# Nanobody variants against a Weissella universal stress protein

The target is a universal stress protein from Weissella.

Target sequence: MYKHILVPVDGSDISKHIFDQAVEIGQYLNIDKMTLLYVYEEHVISTPDHGVIYDVNRRDLSMESAKKKLEELKATTKADFTIETVVVEGDPRSLIGEKYPEDEGVDLIVMGATGKGNLERLLLGSVAQHVAKHAEVDTFLVR

Starting nanobody (VHH), numbered sequentially along the chain: DVQLQASGGGSVQAGGSLRLSCVASQNIFSNSISGWYRQVPGSQRERVALIFKELTSYAGSVEGRFTISRDNAKNSIYLQMNNLKPEDSAVYYCRATGNSDYWGQGTQVTVSS

Predicted structure:
């Protein structure tokens, strides 16, 4: 029995498709809550002379823009359950597959199989591979 | 109560094919998230394939080789497994979940190199 669906999105063109499929699943299962999750990865600039440099300015803009995009995506639908938008910083593999579901009581993950909407790739994306292999909660991969 | 009966397991050589079947005592697959899971002793259960209405989903390790399908008239779901590898050896369980959670008893698949 599922009550809380986690829907990770990466801001690609297929995010609306993934969200619409997740909403259909959530409505059918009569869930309580859905979380739209964007994981902002830290991007580092490595140089031979200075090592790792963090891109602080890009990070700030990306997180605010991601939140606005999640709210816009939420606004495209009406559901009988709560839809929450969340932006977190970290490693999407461990956050989506392990930490967020454990901490927040997620019992189903609905996510894109390839990310980015790349038709030339028949392989699972690296995040989807990790989640399918390591997450203890059930995962539905959408194409 | 709903009962799920899994069958179709067996022994094959690598590269071979098997088709698993799961028959429900009632029509539950048309209105549930259904699919196949597998487990090797001492490991956690692994998702293999899921089906919900027109949507299907596969674990990356089986994509392109396995196909899930549903026949509502027969109250059944199936897993067609092609190009089998030794790492596909496991007990395969069917499941249907929605308001309630139903599991089949499992069917053993053994793939020799």
């Amino acid at each position: 029995m599922y009550k809380h669906i986690l829907v990770p999105v990466d801001g690609s063109d297929i995010s609306k498709h993934i969200f619409d499929q997740a909403v259909e699943i959530g409505q059918y299962l009569n869930i309580d809550k859905m979380t739209l999750l964007y994981v902002y990865e830290e991007h580092v600039i490595s140089t031979p002379d200075h090592g790792v440099i963090y891109d602080v300015n890009r990070r700030d803009l990306s997180m605010e823009s991601a939140k606005k995009k999640l709210e816009e995506l939420k606004a495209t639908t009406k559901a009988d359950f709560t839809i929450e938008t969340v932006v977190v910083e970290g490693d999407p593999r461990s956050l989506i597959g392990e930490k967020y579901p454990e901490d927040e009581g997620v019992d189903l993950i609905v996510m894109g199989a390839t990310g980015k909407g790349n038709l030339e790739r028949l392989l699972l994306g690296s995040v989807a591979q990790h989640v399918a292999k390591h997450a203890e909660v059930d995962t539905f991969l959408v194409r | 109560d709903v009962q799920l009966q899994a069958s179709g397991g067996g022994s094959v050589q690598a590269g071979g094919s098997l088709r698993l079947s799961c028959v429900a005592s009632q029509n539950i697959f048309s209105n549930s998230i259904s699919g196949w899971y597998r487990q090797v002793p001492g490991s956690q259960r692994e998702r293999v394939a899921l089906i919900f209405k027109e949507l299907t989903s596969y674990a990356g390790s089986v994509e392109g080789r396995f196909t899930i399908s549903r026949d509502n008239a027969k109250n059944s779901i199936y897993l067609q497994m092609n190009n089998l590898k030794p790492e596909d050896s496991a007990v395969y369980y069917c499941r249907a979940t929605g308001n309630s959670d139903y599991w089949g008893q499992g069917t053993q698949v053994t793939v020799s190199s």

All structures and binding outcomes described here are computational predictions, and none comes from an assay.

## Phe52Leu + Lys53Phe + Thr97Asn

On this prediction, Phe52Leu + Lys53Phe + Thr97Asn would make binding much stronger than in the starting design, which has no reliable placement on the target. In CDR2, Leu52 lies against target Ile25, Tyr28 and Phe140, and Phe53 against the target's helical residues Glu24, Ile25 and Tyr28. In CDR3, Asn97 hydrogen-bonds to the target's Met1 backbone and to Tyr2, against which it also rests.

The gain plausibly combines hydrophobic burial with polar anchoring, although this comparison cannot apportion it. The candidate becomes the parent sequence, the best design so far and the basis for further changes.

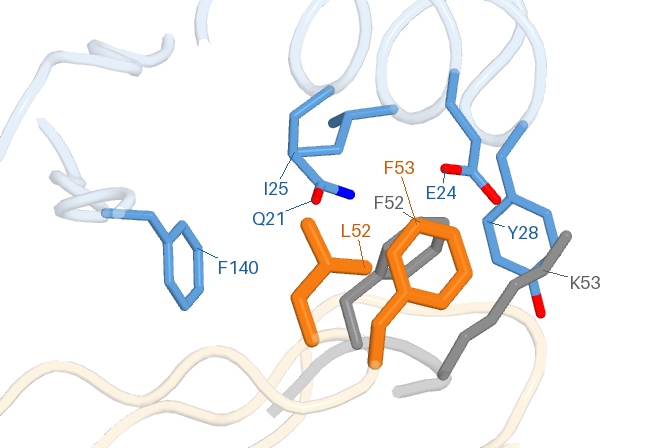
Phe52Leu + Lys53Phe, with old side chains in gray, new ones in orange, and target Gln21, Glu24, Ile25, Tyr28 and Phe140 in blue. Throughout, dashed lines are the polar contacts of just the one model drawn; some don't hold up in repeat predictions, and the text doesn't count them.

## Ile33Thr

With Ile33Thr installed, the nanobody is expected to be a far inferior binder. Ile33 in CDR1 contacts a hydrophobic cluster of target Tyr2, Leu29, Leu108 and Phe140, whereas the candidate has no dependable binding mode. The smaller threonine probably underfills this site and brings a hydroxyl into nonpolar surroundings.

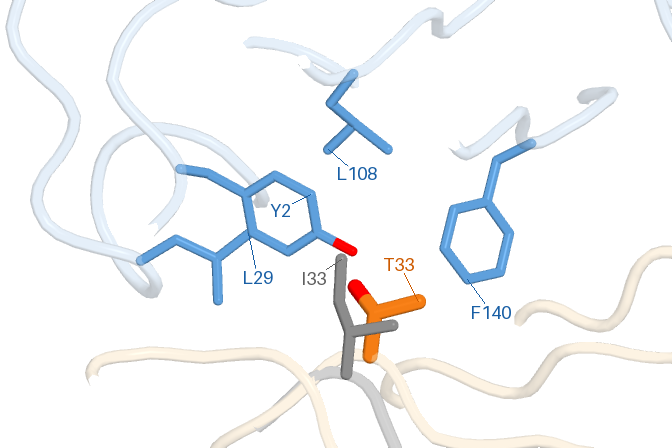
Ile33Thr beside target Tyr2, Leu29, Leu108 and Phe140.

## Ser32Asp + Leu50Arg + Leu55Phe

Of the parent sequence and the Ser32Asp + Leu50Arg + Leu55Phe candidate, the better predicted binder is the parent, by far. In the parent, Ser32 in CDR1 grazes target Tyr28. In CDR2, Leu50 meets target Asp138 and Phe140, and Leu55 meets the same ring. The candidate cannot be placed with confidence. Added charge or bulk around target Phe140 could be responsible, but the changes are not separated.

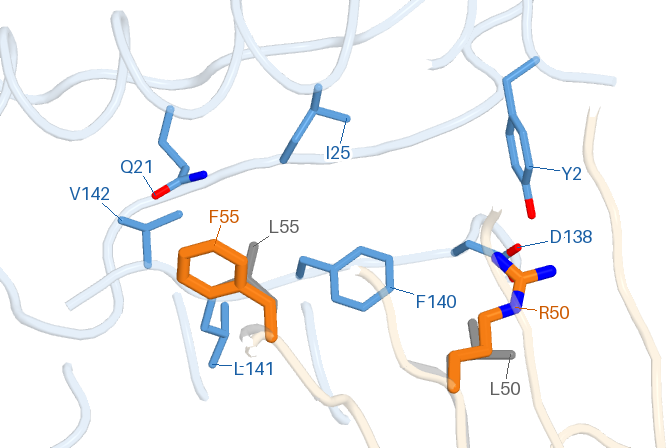
Leu55Phe + Leu50Arg laid onto the parent's pose, with target residues including Ile25, Asp138 and Phe140.

## Leu52Phe

Leu52Phe would, as modelled, make binding much weaker. Leu52 sits against target Ile25, Tyr28 and Phe140, and restoring the original phenylalanine alone leaves the complex unresolved. Leucine therefore matters to the earlier gain, perhaps because a rigid ring fits poorly between the target's helix and strand.

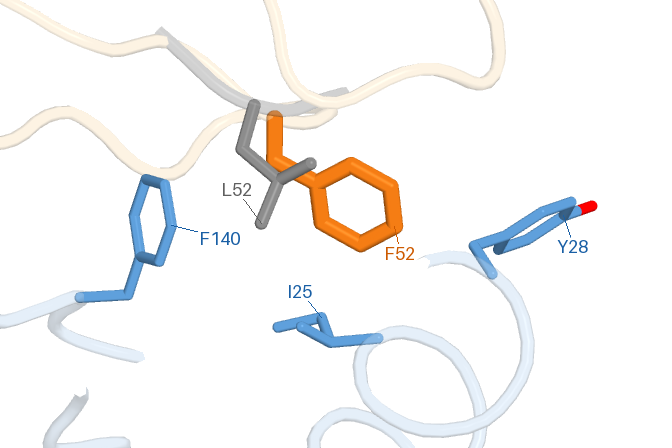
Leu52Phe beside target Ile25, Tyr28 and Phe140.

## Asn31Leu

Carrying Asn31Leu, the nanobody is predicted to be a much poorer binder. Asn31 in CDR1 leans on target Tyr28 and hydrogen-bonds to it through the binder backbone. With leucine, no credible arrangement emerges. The loop may need a backbone shape that asparagine adopts more readily.

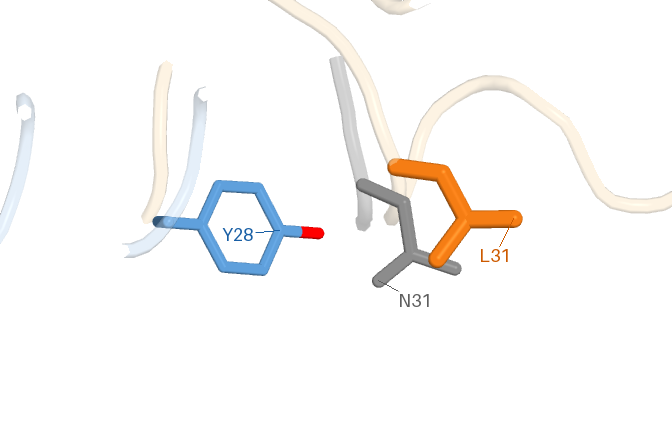
Asn31Leu next to target Tyr28.

## Asn31Gly

Between the parent sequence and the Asn31Gly candidate, the better predicted binder is the candidate. Gly31 gives up the packing against target Tyr28 but keeps the backbone hydrogen bond. Another backbone bond to that tyrosine shifts from binder Ser30 to binder Phe29. Glycine's flexibility may let CDR1 settle more comfortably around the ring, outweighing the lost contact. The change is carried forward.

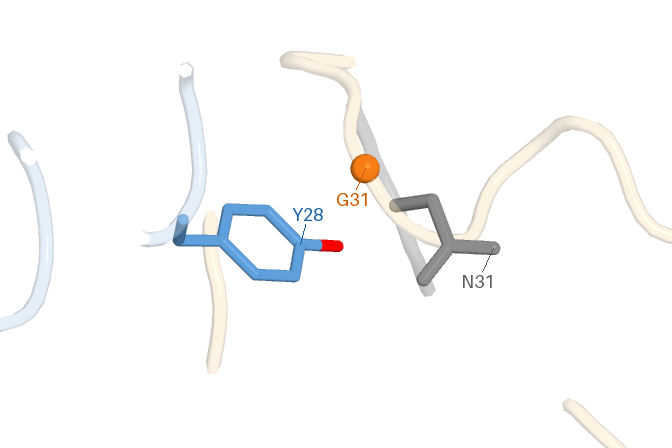
Asn31Gly next to target Tyr28.

## Phe53Leu

On this prediction, Phe53Leu would strengthen binding. Leu53 retains the contacts with target Glu24, Ile25 and Tyr28, and its neighbour Leu52 now also reaches target Leu29. A smaller hydrophobic side chain may allow CDR2 to sit closer to the helix. Leu53 joins the parent sequence.

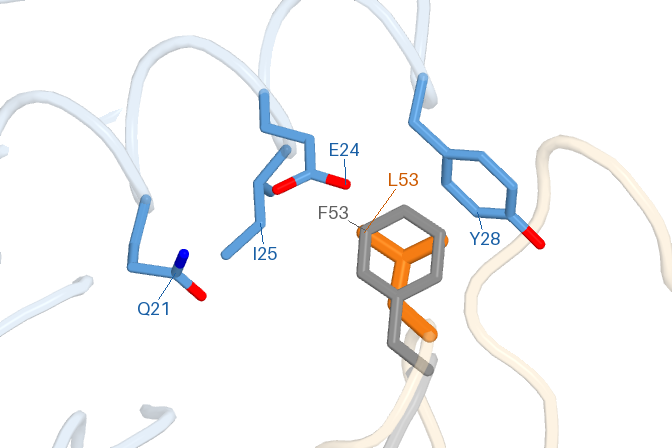
Phe53Leu with target Gln21, Glu24, Ile25 and Tyr28.

## Leu53Gln

With Leu53Gln in place, the nanobody is expected to be an inferior binder. Gln53 still touches target Tyr28 but loses leucine's contacts with target Glu24 and Ile25. A polar amide presumably covers this stretch of helix less well than a branched hydrocarbon, and leucine is retained.

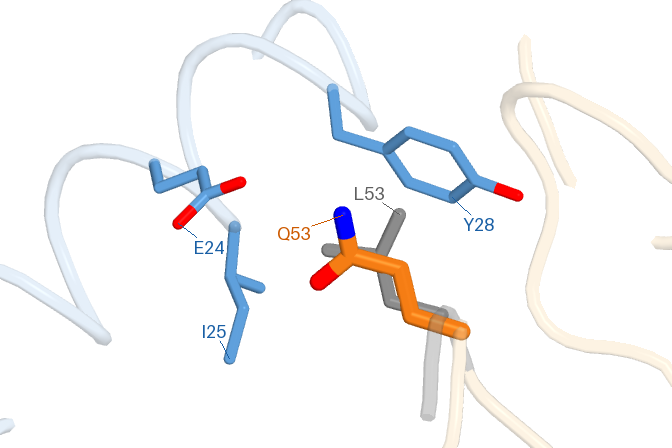
Leu53Gln with target Glu24, Ile25 and Tyr28.

## Asn97Asp

Of the parent sequence and the Asn97Asp candidate, the parent is computed to bind much better. Both side chains hydrogen-bond to the backbone of target Met1 and rest against target Tyr2, so the contacts do not explain the difference. One possibility is the cost of stripping water from a charged carboxylate in place of a neutral amide.

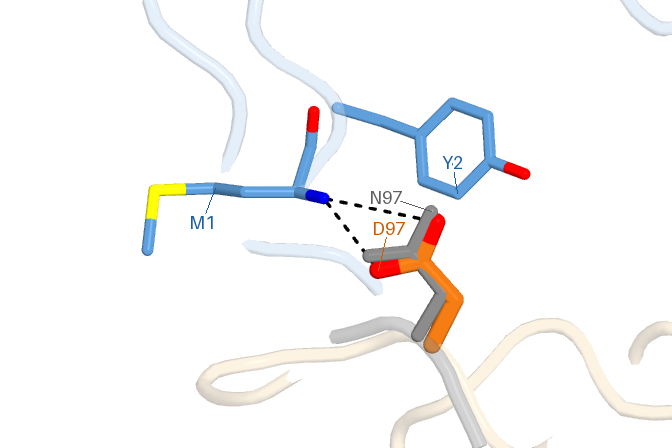
Asn97Asp beside target Met1 and Tyr2.

## Leu52Ile + Gly98Leu + Asn99Asp

Leu52Ile + Gly98Leu + Asn99Asp would make predicted binding much weaker. Ile52 keeps leucine's contacts with target Ile25, Tyr28, Leu29 and Phe140. CDR3 positions 98 and 99 still only brush target Met1, and position 99 loses a marginal contact with target Asn30. Elsewhere, a backbone bond to target Tyr28 moves from binder Phe29 back to Ser30, and salt bridges appear from binder Glu63 to target Arg143 and from binder Arg95 to target Asp138.

These contacts offer no clear cause, and no single change can be blamed. Extra salt bridges evidently do not guarantee a better prediction.

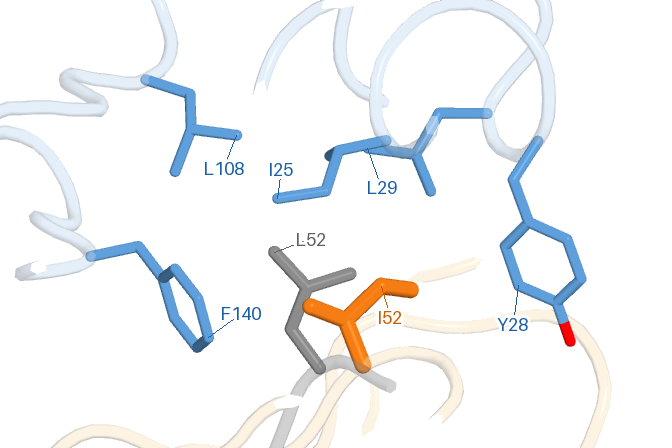
Leu52Ile among target Ile25, Tyr28, Leu29, Leu108 and Phe140.

## Leu55Ser

With Leu55Ser installed, the nanobody is modelled as a far poorer binder. Leu55 lies against target Phe140, and the serine candidate has no well-defined position on the target. A short, polar side chain probably leaves the aromatic ring insufficiently covered.

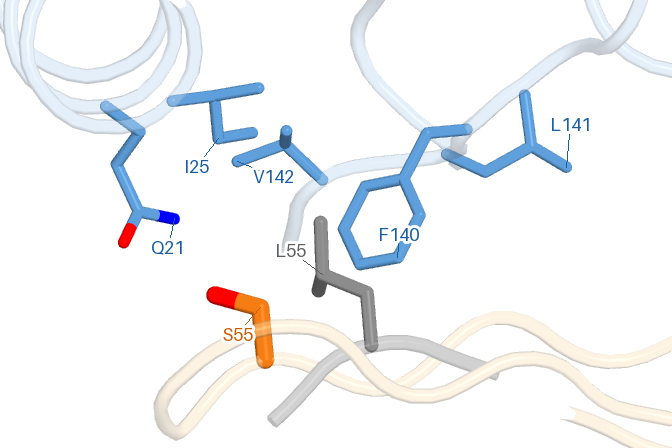
Leu55Ser with target Gln21, Ile25, Phe140, Leu141 and Val142.

## Leu50Phe

Between the parent sequence and the Leu50Phe candidate, the prediction strongly favors the parent. Leu50 fits against target Asp138 and Phe140, whereas phenylalanine leaves the binding mode uncertain. Since both side chains are hydrophobic, size or shape is the likely difficulty.

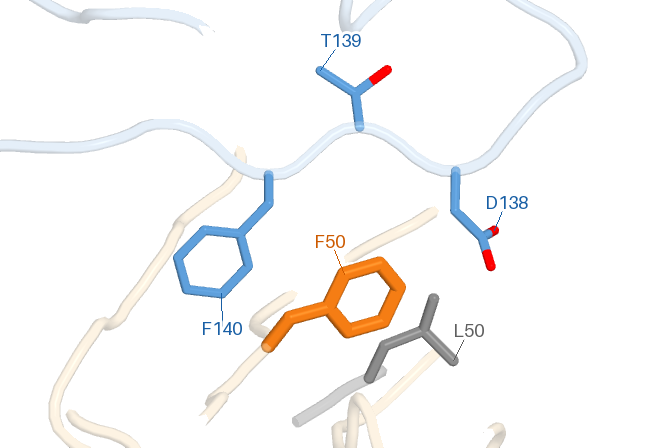
Leu50Phe beside target Asp138, Thr139 and Phe140.

## Leu53Gly + Ser57Asn + Asn99Gly

As computed, Leu53Gly + Ser57Asn + Asn99Gly would weaken binding greatly. In the parent sequence, Leu53 covers target Glu24, Ile25 and Tyr28, while Asn99 skims target Met1 and Asn30. Ser57 in CDR2 hydrogen-bonds to the target's Thr139 backbone and touches its Phe140. The candidate yields no reliable complex. Removing the Leu53 side chain is a plausible cause, consistent with Leu53Gln, but the other changes may contribute.

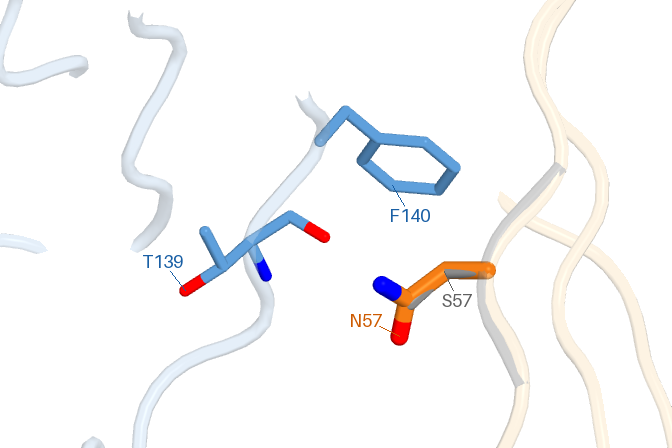
Ser57Asn laid onto the parent's pose, with target Thr139 and Phe140.

## Ile33Leu

Bearing Ile33Leu, the nanobody is predicted to be a far inferior binder. Leu33 keeps contact with target Tyr2 and Phe140 but no longer reaches target Leu29 or Leu108. Binder Phe29 loses its backbone bond to target Tyr28, and target Asp138 loses both its salt bridge with binder Arg47 and its contact with binder Leu50.

In exchange, Leu55 reaches target Gln21 and Ile25, and Ser57 hydrogen-bonds to the backbone of target Leu141. Moving a side-chain branch by one carbon appears to shift the wider interface, suggesting that this site needs isoleucine's shape as well as its hydrophobicity.

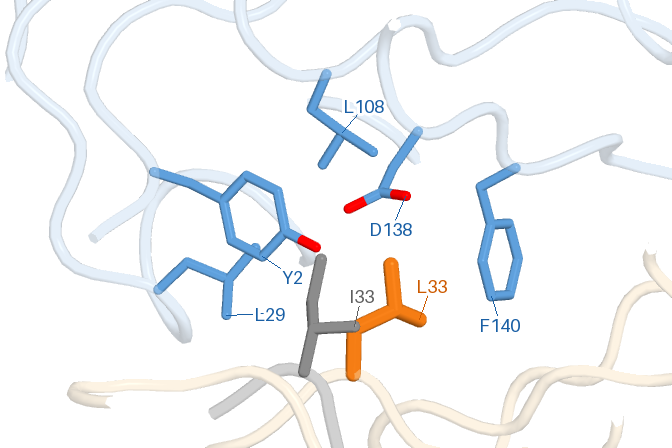
Ile33Leu among target Tyr2, Leu29, Leu108, Asp138 and Phe140.

## Phe29Ile + Gly31Tyr + Leu52Phe

Of the parent sequence and the Phe29Ile + Gly31Tyr + Leu52Phe candidate, the parent is expected to bind far better. Its Phe29 and Gly31 backbones bond to target Tyr28, and its Leu52 contacts target Ile25, Tyr28, Leu29 and Phe140. The candidate has no trustworthy placement. Leu52Phe alone has the same effect in an earlier parent and may suffice here.

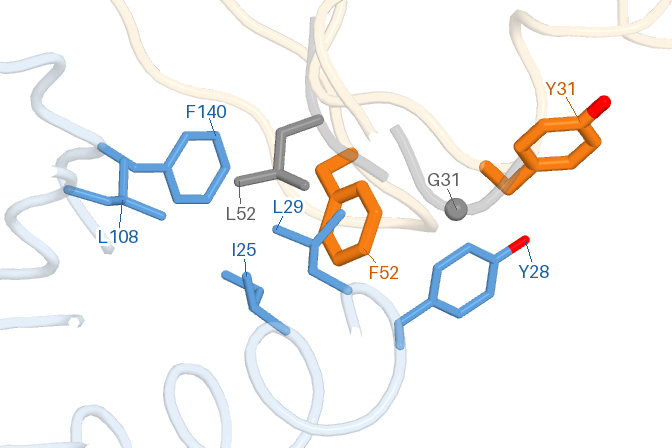
Leu52Phe + Gly31Tyr with target Ile25, Tyr28, Leu29, Leu108 and Phe140.

## Gly98Tyr

On this prediction, Gly98Tyr would make binding much weaker. Either residue makes only glancing contact with target Met1, which leaves the loss unexplained. Glycine may permit a CDR3 conformation that positions the adjacent Asn97, an idea also compatible with the earlier candidate containing Gly98Leu.

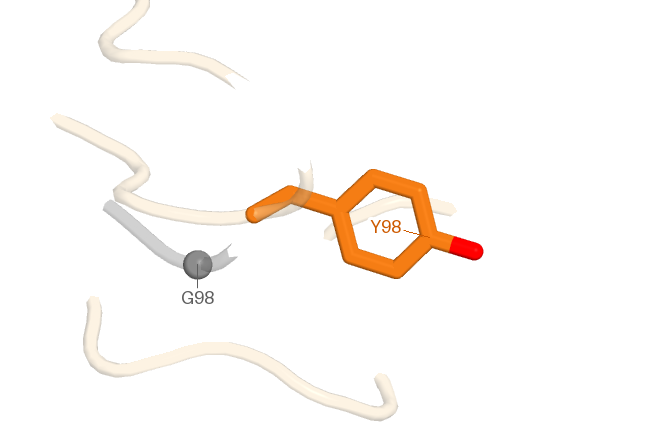
Gly98Tyr, with no target residue near enough to be drawn.

## Gly31Tyr

With Gly31Tyr installed, the nanobody is expected to be an inferior binder. Tyr31 keeps the backbone bond to target Tyr28 and adds packing against it, while binder Gly98 gains a backbone-to-backbone hydrogen bond with target Met1. However, binder Phe29 loses its bond to target Tyr28. As with asparagine and leucine at this position, loop geometry seems to matter more than side-chain contact.

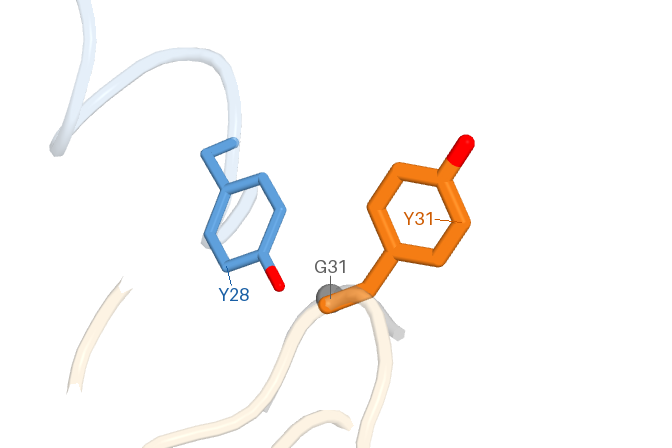
Gly31Tyr next to target Tyr28.

## Final design and target preferences

The best design carries Asn31Gly + Phe52Leu + Lys53Leu + Thr97Asn. Its interface is modelled with confidence, and it is predicted to bind far better than the starting nanobody.

Final sequence: DVQLQASGGGSVQAGGSLRLSCVASQNIFSGSISGWYRQVPGSQRERVALILLELTSYAGSVEGRFTISRDNAKNSIYLQMNNLKPEDSAVYYCRANGNSDYWGQGTQVTVSS

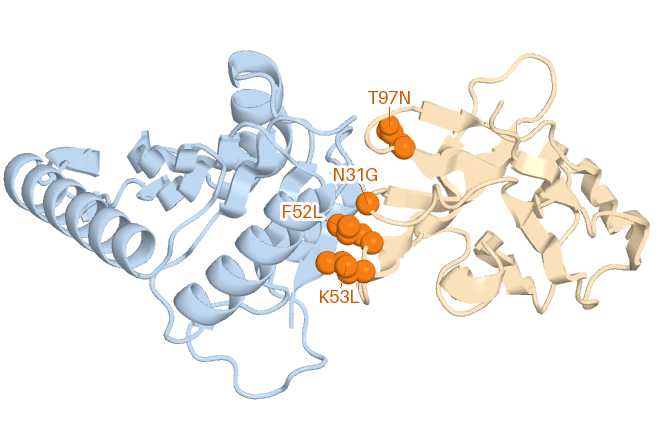
The final complex, with the target in pale blue, the binder in pale orange and side chains that differ from the start as orange spheres.

The predictions favor closely fitted aliphatic side chains over the target's hydrophobic surface around Ile25, Tyr28, Leu29 and Phe140. Binder Ile33, Leu50, Leu52, Leu53 and Leu55 supply this packing. Polar contacts complete the interface: the binder's Phe29 and Gly31 backbones bond to target Tyr28, framework Arg47 pairs with target Asp138, and Ser57 and Asn97 bond to the target backbone at Thr139 and Met1, respectively.

The predictions also favor glycine at binder positions 31 and 98 and a neutral amide at 97. They disfavor phenylalanine in place of leucine at 50, 52 and 53, polar replacements at 33, 53 and 55, a negative charge at 97, and even the exchange of isoleucine for leucine at 33.